Scientist: A tyrosine sits among acidic residues on a helix of our target, the soluble guanylate cyclase Gyc89Da of Drosophila melanogaster. The binder is an antibody Fv, numbered sequentially along each chain.

The target sequence is: MYGMLYESVQHYVQEEYGVDIWRKVCHIIDCKHNSFKTHQIYPDKLMPDIAEALSACTGESFDFCMNFFGRCFVRFFSNFGYDKMIRSTGRYFCDFLQSIDNIHLIMRFTYPKMKSPSMQLTNMDDNGAVILYRSSRTGMSKYLIGQMTEVAREFYGLEIKAYVIESQNDISGGTAGPIKLTDGPLTVIVKYRLDFD

The starting heavy and light chains are: VH: EVQLVESGGGLVQPGGSLRLSCAASGFTFSSYWMHWLRQVPGKGPVWVSRIYSDGYSKTYADSVRGRFTISRDNANNTLFLQMNSLRADDTALYFCARATKGSWYFDYWGQGTPVTVSS VL: EIVLTQSPVTLSVSPGERVTLSCRASQSVSSYLAWYQQKLGQGPRLLIYGASTRATDIPARFSGSGSETEFTLTISSLQSEDFAVYYCQQYDYWPYTFGQGTKLEIK

Backbone model:
Amino acid sequence: MYGMLYESVQHYVQEEYGVDIWRKVCHIIDCKHNSFKTHQIYPDKLMPDIAEALSACTGESFDFCMNFFGRCFVRFFSNFGYDKMIRSTGRYFCDFLQSIDNIHLIMRFTYPKMKSPSMQLTNMDDNGAVILYRSSRTGMSKYLIGQMTEVAREFYGLEIKAYVIESQNDISGGTAGPIKLTDGPLTVIVKYRLDFD
Amino acid sequence: EVQLVESGGGLVQPGGSLRLSCAASGFTFSSYWMHWLRQVPGKGPVWVSRIYSDGYSKTYADSVRGRFTISRDNANNTLFLQMNSLRADDTALYFCARATKGSWYFDYWGQGTPVTVSS
Amino acid sequence: EIVLTQSPVTLSVSPGERVTLSCRASQSVSSYLAWYQQKLGQGPRLLIYGASTRATDIPARFSGSGSETEFTLTISSLQSEDFAVYYCQQYDYWPYTFGQGTKLEIK
């Protein structure tokens, strides 16, 4: 993952829990980084390792910590101008949902090594939406729920309830990174339901 | 002057429910993490639950998880603890307490409200 | 879970004396230790945090020291209002825990 994601985690962990908690987290995971470089690639494993350490320091669940980190990234968007990009997708949250794959393509001009998931809006009605998610990464469902929930709230004033209704080749909690059970990579497939209001 | 005033304690039978309230004044309530702690006479306080300043994040001690629910009303400067499926070992004096973000020590406490769970 | 053991359990002293209260942690808590005073019928009052930093409006006669597993609270010249129960609290590792208390009573 790019350092921008870990910068967001460091920033908002320090803001919500304080500098001392962040220092404990870094000590637990034996993190040698004083800061993250926005355009540098760091191991995917670092995200769940930070979540486990924060869970141990605060008593929050691992799933809560991963959700929180998803929200941190959305709150961090203004530092890179992505808040304007999101607002330009349309008036309604579903306009944003339909634009996610295009947003990821635009981000690849700045972050050419970005491994973005595929996110397809497969069903939409007045009460909610269904998103089909495909990725090479496991254990990211709570992170994604955090991102979608925060975008809805911050940019559209919409409270949503997001949850998994189907999953394939995914794992919950504890471990992140690609699972290679064969010579080829497995695709993680998750179907999310988003209930509006 | 910072003030925290607990209420809603009383006598209840095992399996019963109580809702505790904590009225806050003298500070910007919405800027602070709020906690519930409890204390059996002659023993030190024991932490029960936490709610973050925005009301979004909640954490519970293992002994109360699934039975107690913390909540807050930032518009009315009030903290709540809904206690369900009460047991005799929940008998204690219950305090609300304030902490700033990133602090895990409690700079202001209320006077406490007694909860007794017995047949 | 980190156990905090306070000693003595009860201490009988006269006003004007210098008092030292001890708190021992079952494992290192670095300097993440707070001290509280609790009088009968009241909630605890924060005295010291970070092992040695006085909280707002705490008299200079209260001082804290120590680190890792051994901590002390010192009252340099005991006043009549200082008779209470004193608790230490660690906030290094979840769950955050309190000691059993030291009762400071008039001799």

Colleague: All the structures and binding effects we discuss are computed, and none is measured. The starting antibody, our first baseline, has no reliably modelled position on the target.

Scientist: What comes of heavy S31->K in CDR-H1 with light S30->D in CDR-L1?

Colleague: Predicted binding is unchanged and still poor. The antibody finds no convincing placement either way, so neither mutation is kept.

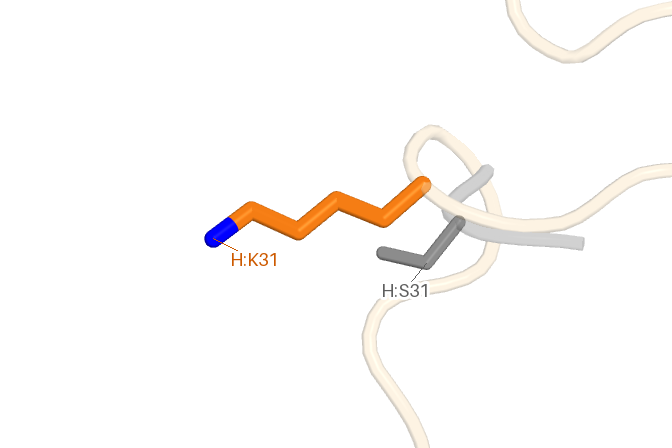
Heavy S31->K has no target residue near enough to draw; close-ups show old side chains in gray, new ones in orange and target residues in blue. The close-ups each come from a single predicted structure, whose polar contacts are dashed; the text counts only contacts that most of the models share.

Scientist: And heavy Y56->K and S57->R with light G50->K and Y93->F?

Colleague: This step is expected to help, and all four mutations enter the baseline. A defined complex appears, in which heavy R57 in CDR-H2 forms a salt bridge with target E60 and rests against target F64. Light K50 pairs with target D20, though close to the like charge of target R23. Light F93 meets target I28, while heavy K56 makes no lasting contact. Positive charge plausibly suits this acidic surface, but no single mutation can take the credit.

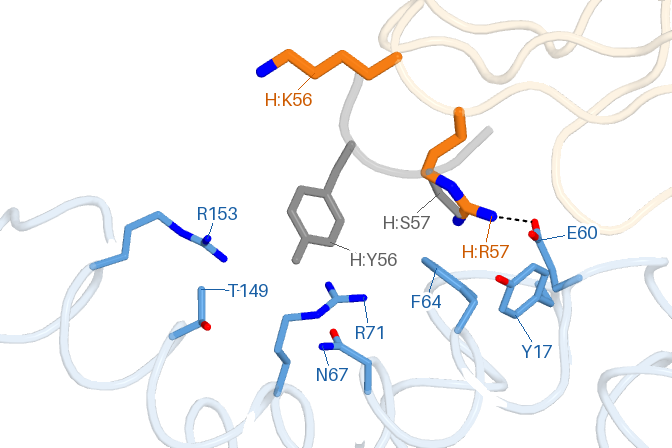
Heavy S57->R and Y56->K are shown with target residues including Y17, E60 and F64.

Scientist: Suppose we combine heavy S103->H with light K50->G and F93->Y?

Colleague: They are predicted to be tolerated, without gain, so the baseline stays. Salt bridges from light K50 to target D20 and heavy K101 to target E16 disappear. Hydrogen bonds from heavy T59 to target E60 and heavy W104 to the backbone of target Y17 appear, and may compensate.

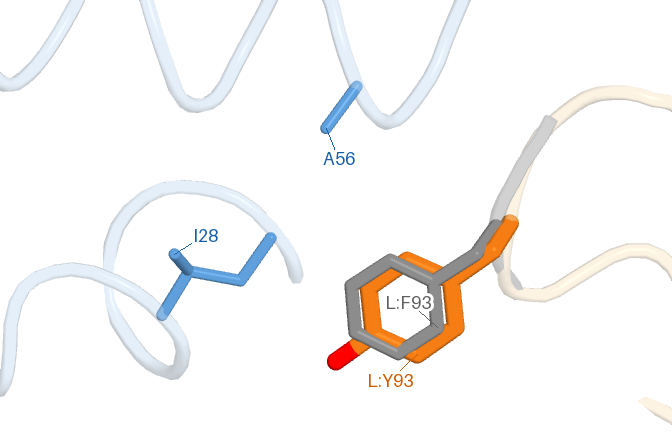
Light F93->Y is shown beside target I28 and A56.

Scientist: What about heavy R57->S and W104->M?

Colleague: That design is a poorer predicted binder and is dropped. It gives up the arginine's pairing with target E60 and the CDR-H3 tryptophan's fit against target Y17, I21 and T58, and no dependable complex remains. Either loss could be responsible.

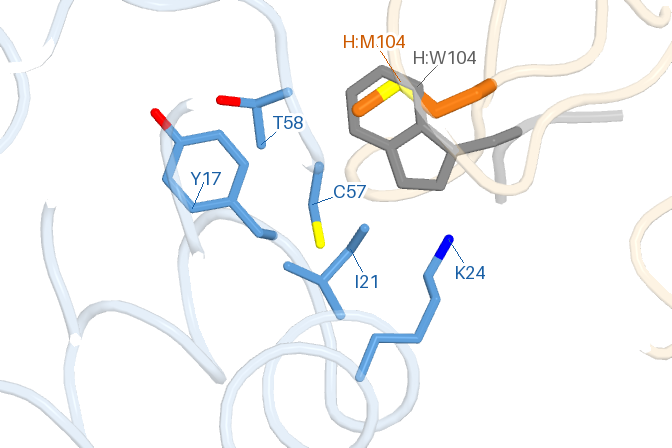
Heavy W104->M is shown among target Y17, I21, K24, C57 and T58.

Scientist: How does heavy T59->N fare?

Colleague: Predicted binding is greatly improved, and this becomes the baseline. The threonine in CDR-H2 only grazes target G59 and E60, whereas the asparagine hydrogen-bonds to that glutamate. Its amide probably reaches the carboxylate more easily than the shorter hydroxyl side chain does.

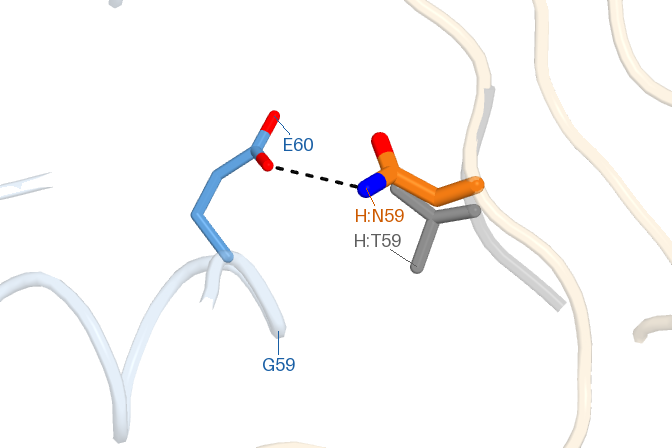
Heavy T59->N appears with target G59 and E60.

Scientist: What happens with light S30->D and F93->Y?

Colleague: The pair is disfavored by the calculation and left out. Light D30 has no stable target contact, and either ring at light 93 lies against target I28. The losses are farther off: heavy R50 and R57 lose their salt bridges to target E60, and heavy W33 leaves target Y17. The local contacts don't explain that shift.

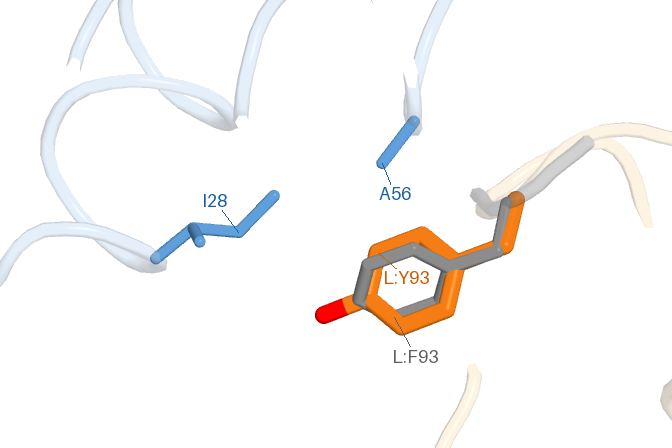
Target I28 and A56 are drawn around light F93->Y.

Scientist: And heavy S31->K and S103->H with light K50->G?

Colleague: Predicted binding is about the same, so the baseline holds. Neither heavy position engages the target. The glycine removes both an attraction to target D20 and a likely repulsion from target R23, which may roughly cancel.

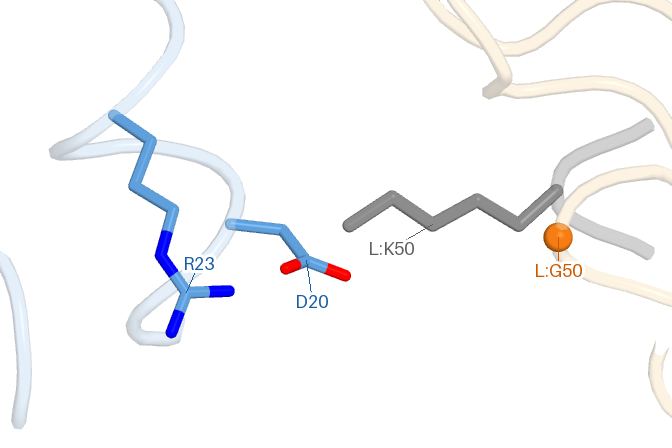
Light K50->G is shown with target D20 and R23.

Scientist: What does heavy W33->H do?

Colleague: It is predicted to be severely damaging and is rejected. This CDR-H1 tryptophan lies against target Y17, and with histidine the antibody can no longer be placed reliably. A smaller, more polar ring presumably cannot supply the same packing surface.

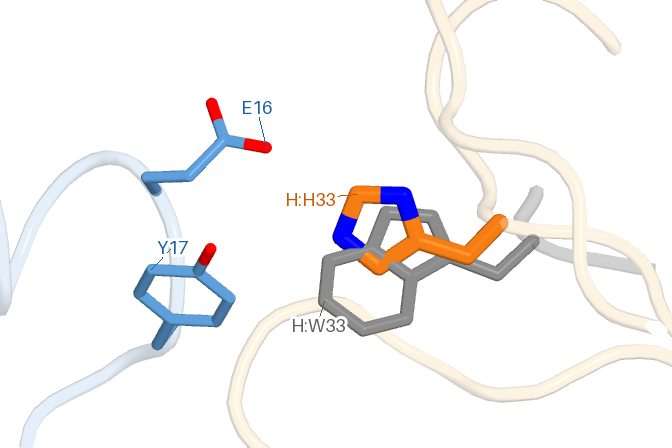
Heavy W33->H appears beside target E16 and Y17.

Scientist: How about heavy A99->V with light F93->Y?

Colleague: This step is predicted to be advantageous, and both mutations are carried forward. Light Y93 keeps the contact with target I28. Heavy V99 has no steady partner on the target, but heavy W104 gains a hydrogen bond to the backbone of target Y17. Valine might brace CDR-H3, although that bond also appears in neutral steps, and the two mutations aren't separated here.

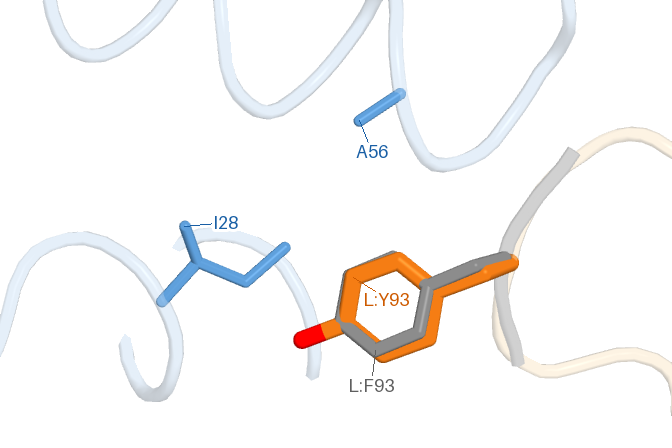
Light F93->Y is drawn with target I28 and A56.

Scientist: What follows from heavy W33->L, R50->T and R57->V?

Colleague: Predicted binding is sharply reduced, so we keep the baseline. Both arginines form salt bridges with target E60, heavy R50 also hydrogen-bonds to the backbone of target T58, and heavy W33 brushes target E16 and Y17. With the replacements, no credible complex forms. Removing the charges probably matters, but so may losing the tryptophan.

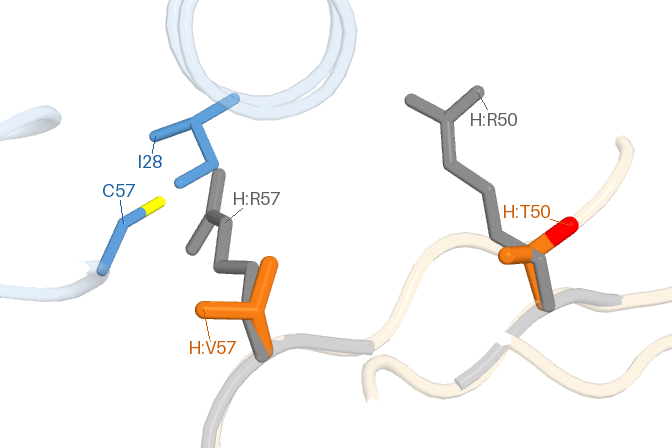
Heavy R57->V and R50->T are shown with target I28 and C57, the old binder laid onto the new pose.

Scientist: And heavy D54->S with light Y93->F?

Colleague: Together they are expected to hurt, and neither is adopted. Light F93 touches target A56 as well as I28, while heavy 54 has no lasting contact. Elsewhere, light K50 loses its salt bridge to target D20 and heavy K101 comes away from target E16. This step alone cannot assign blame.

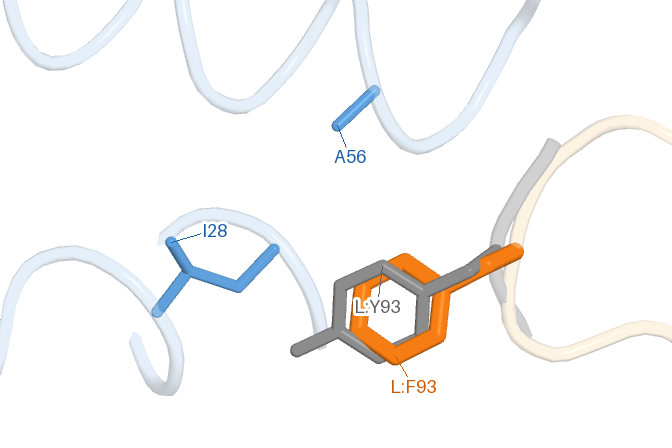
Light Y93->F appears next to target I28 and A56.

Scientist: What if light Y93->F comes with light S30->D instead?

Colleague: Then predicted binding is essentially unchanged, as is the baseline. The phenylalanine again meets target I28 and A56, and the aspartate finds no steady partner. This suggests that the ring at light 93 matters more than its hydroxyl.

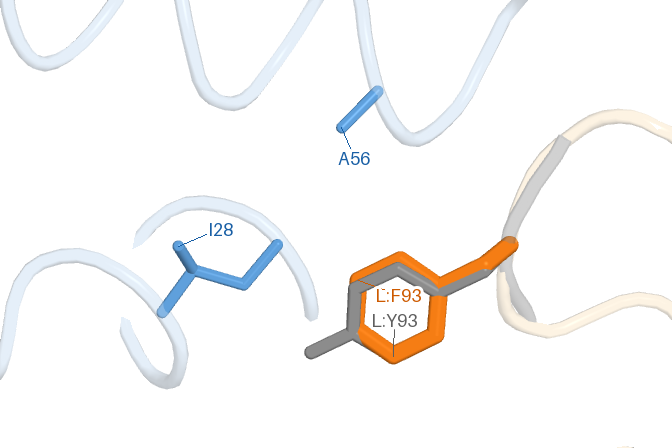
Target I28 and A56 accompany light Y93->F.

Scientist: And heavy D54->S by itself?

Colleague: It gives a poorer predicted binder and is discarded, which makes it the likelier culprit in its earlier pairing. Neither side chain holds on to the target, though heavy K101 again loses contact with target E16. The aspartate may help shape CDR-H2, but the contacts don't establish a cause.

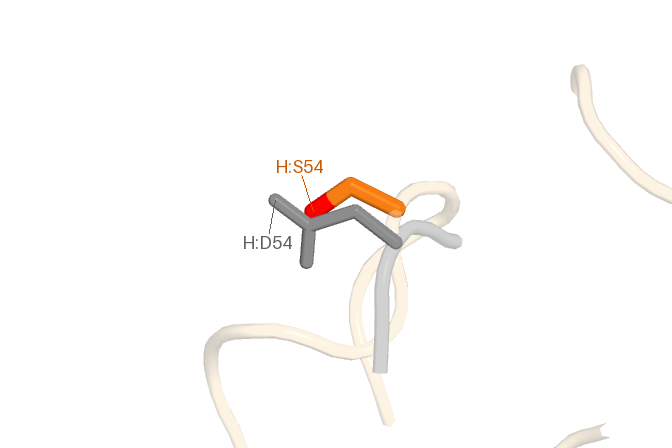
Heavy D54->S is shown with no target residue close enough to draw.

Scientist: What is the effect of light Q89->F?

Colleague: It is slightly favored by the calculation and joins the baseline. This CDR-L3 position has no stable target contact before or after, so the effect is probably indirect. Target D20 exchanges its salt bridge with light K50 for hydrogen bonds with heavy G102 and S103, and that lysine no longer sits near target R23. Heavy Y52 also replaces heavy K101 against target E16.

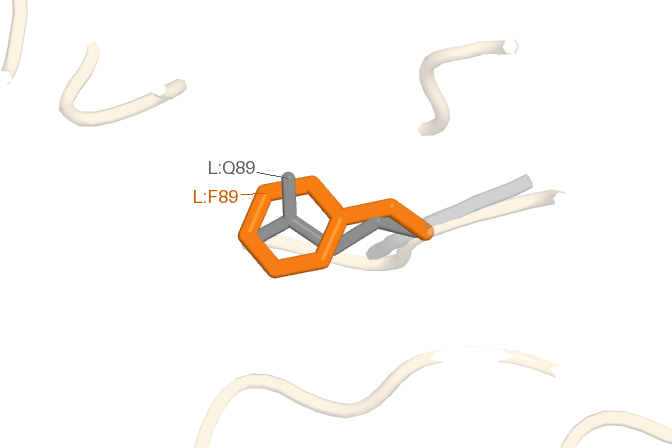
Light Q89->F has no target residue within drawing distance.

Scientist: How do heavy S103->H and light Y93->F do now?

Colleague: They are predicted to be tolerated but bring no gain, so they aren't kept. The hydrogen bonds from heavy G102 and S103 to target D20 go, and light F93 touches target I28 but no longer A56. New packing, including heavy Y52 against target Y17, may offset this.

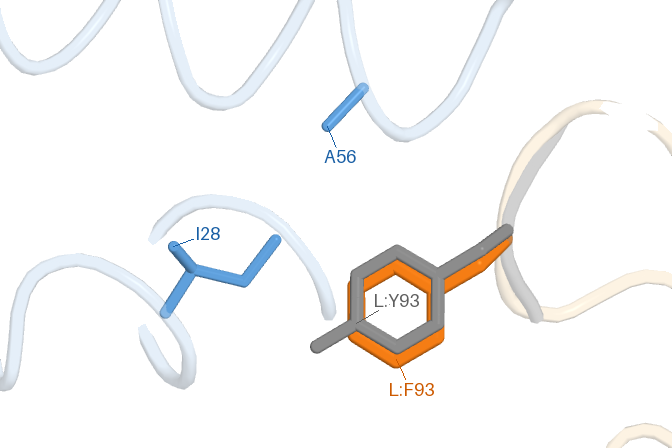
Light Y93->F is pictured with target I28 and A56.

Scientist: What about heavy W104->V?

Colleague: It is expected to hurt badly, and the baseline stands. The tryptophan spans target Y17, I21 and T58 and hydrogen-bonds to that tyrosine's backbone. Valine reaches only target I21. It is much smaller and has no side-chain donor, which probably explains the loss.

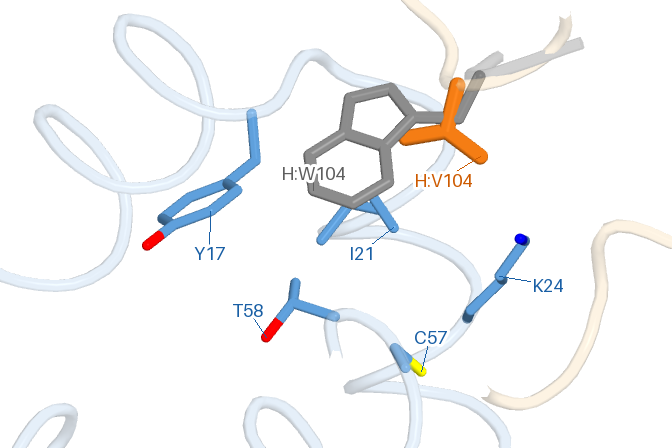
Heavy W104->V is drawn among target Y17, I21, K24, C57 and T58.

Scientist: And light S30->D alone?

Colleague: Predicted binding is about level with the baseline, and the mutation is left out. The serine has no steady contact and the aspartate merely skims target H27, so this position seems peripheral.

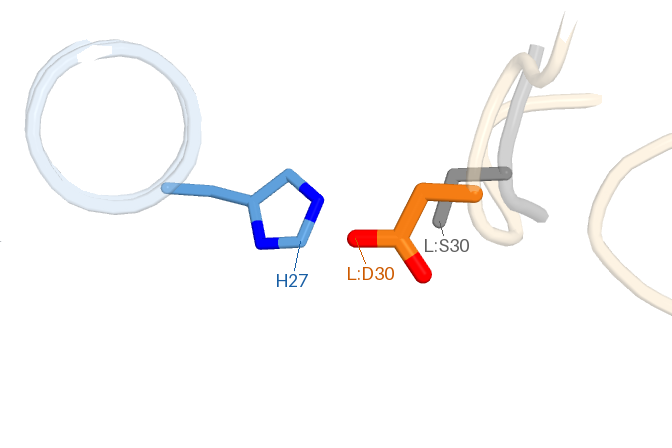
Light S30->D is shown near target H27.

Scientist: Which design comes out best overall?

Colleague: The baseline reached with light Q89->F, a far better predicted binder than the start, with a confidently modelled interface. It also carries heavy Y56->K, S57->R, T59->N and A99->V, plus light G50->K. Light 93 is back to tyrosine.

Its sequence is: VH: EVQLVESGGGLVQPGGSLRLSCAASGFTFSSYWMHWLRQVPGKGPVWVSRIYSDGKRKNYADSVRGRFTISRDNANNTLFLQMNSLRADDTALYFCARVTKGSWYFDYWGQGTPVTVSS VL: EIVLTQSPVTLSVSPGERVTLSCRASQSVSSYLAWYQQKLGQGPRLLIYKASTRATDIPARFSGSGSETEFTLTISSLQSEDFAVYYCFQYDYWPYTFGQGTKLEIK

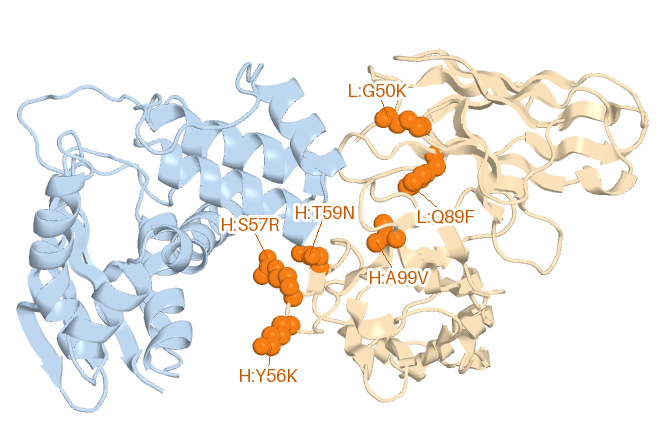
The whole final complex shows the target in pale blue, the binder in pale orange and side chains that differ from the start as orange spheres.

Scientist: So what does this target want from a binder?

Colleague: The predictions favor surrounding target E60 with positive charges and hydrogen-bond donors: heavy R50, R57, Y52 and N59, with the asparagine giving the clearest single gain. They also favor large aromatics around target Y17, namely heavy W33 and W104.

The light chain completes the modelled interface. Light 93 accepts tyrosine or phenylalanine against target I28, while light Y32, Y91, W94 and Y96, never varied here, cover target D20, K24 and A56 through G59. Target D20 seems flexible about its partners, and light 30 and heavy 31 appear to offer little.

The calculations argue against shrinking either heavy-chain tryptophan or replacing heavy D54 with serine, despite its lack of direct contact. They also favor keeping the arginines beside target E60, though those are only ever removed together with a tryptophan.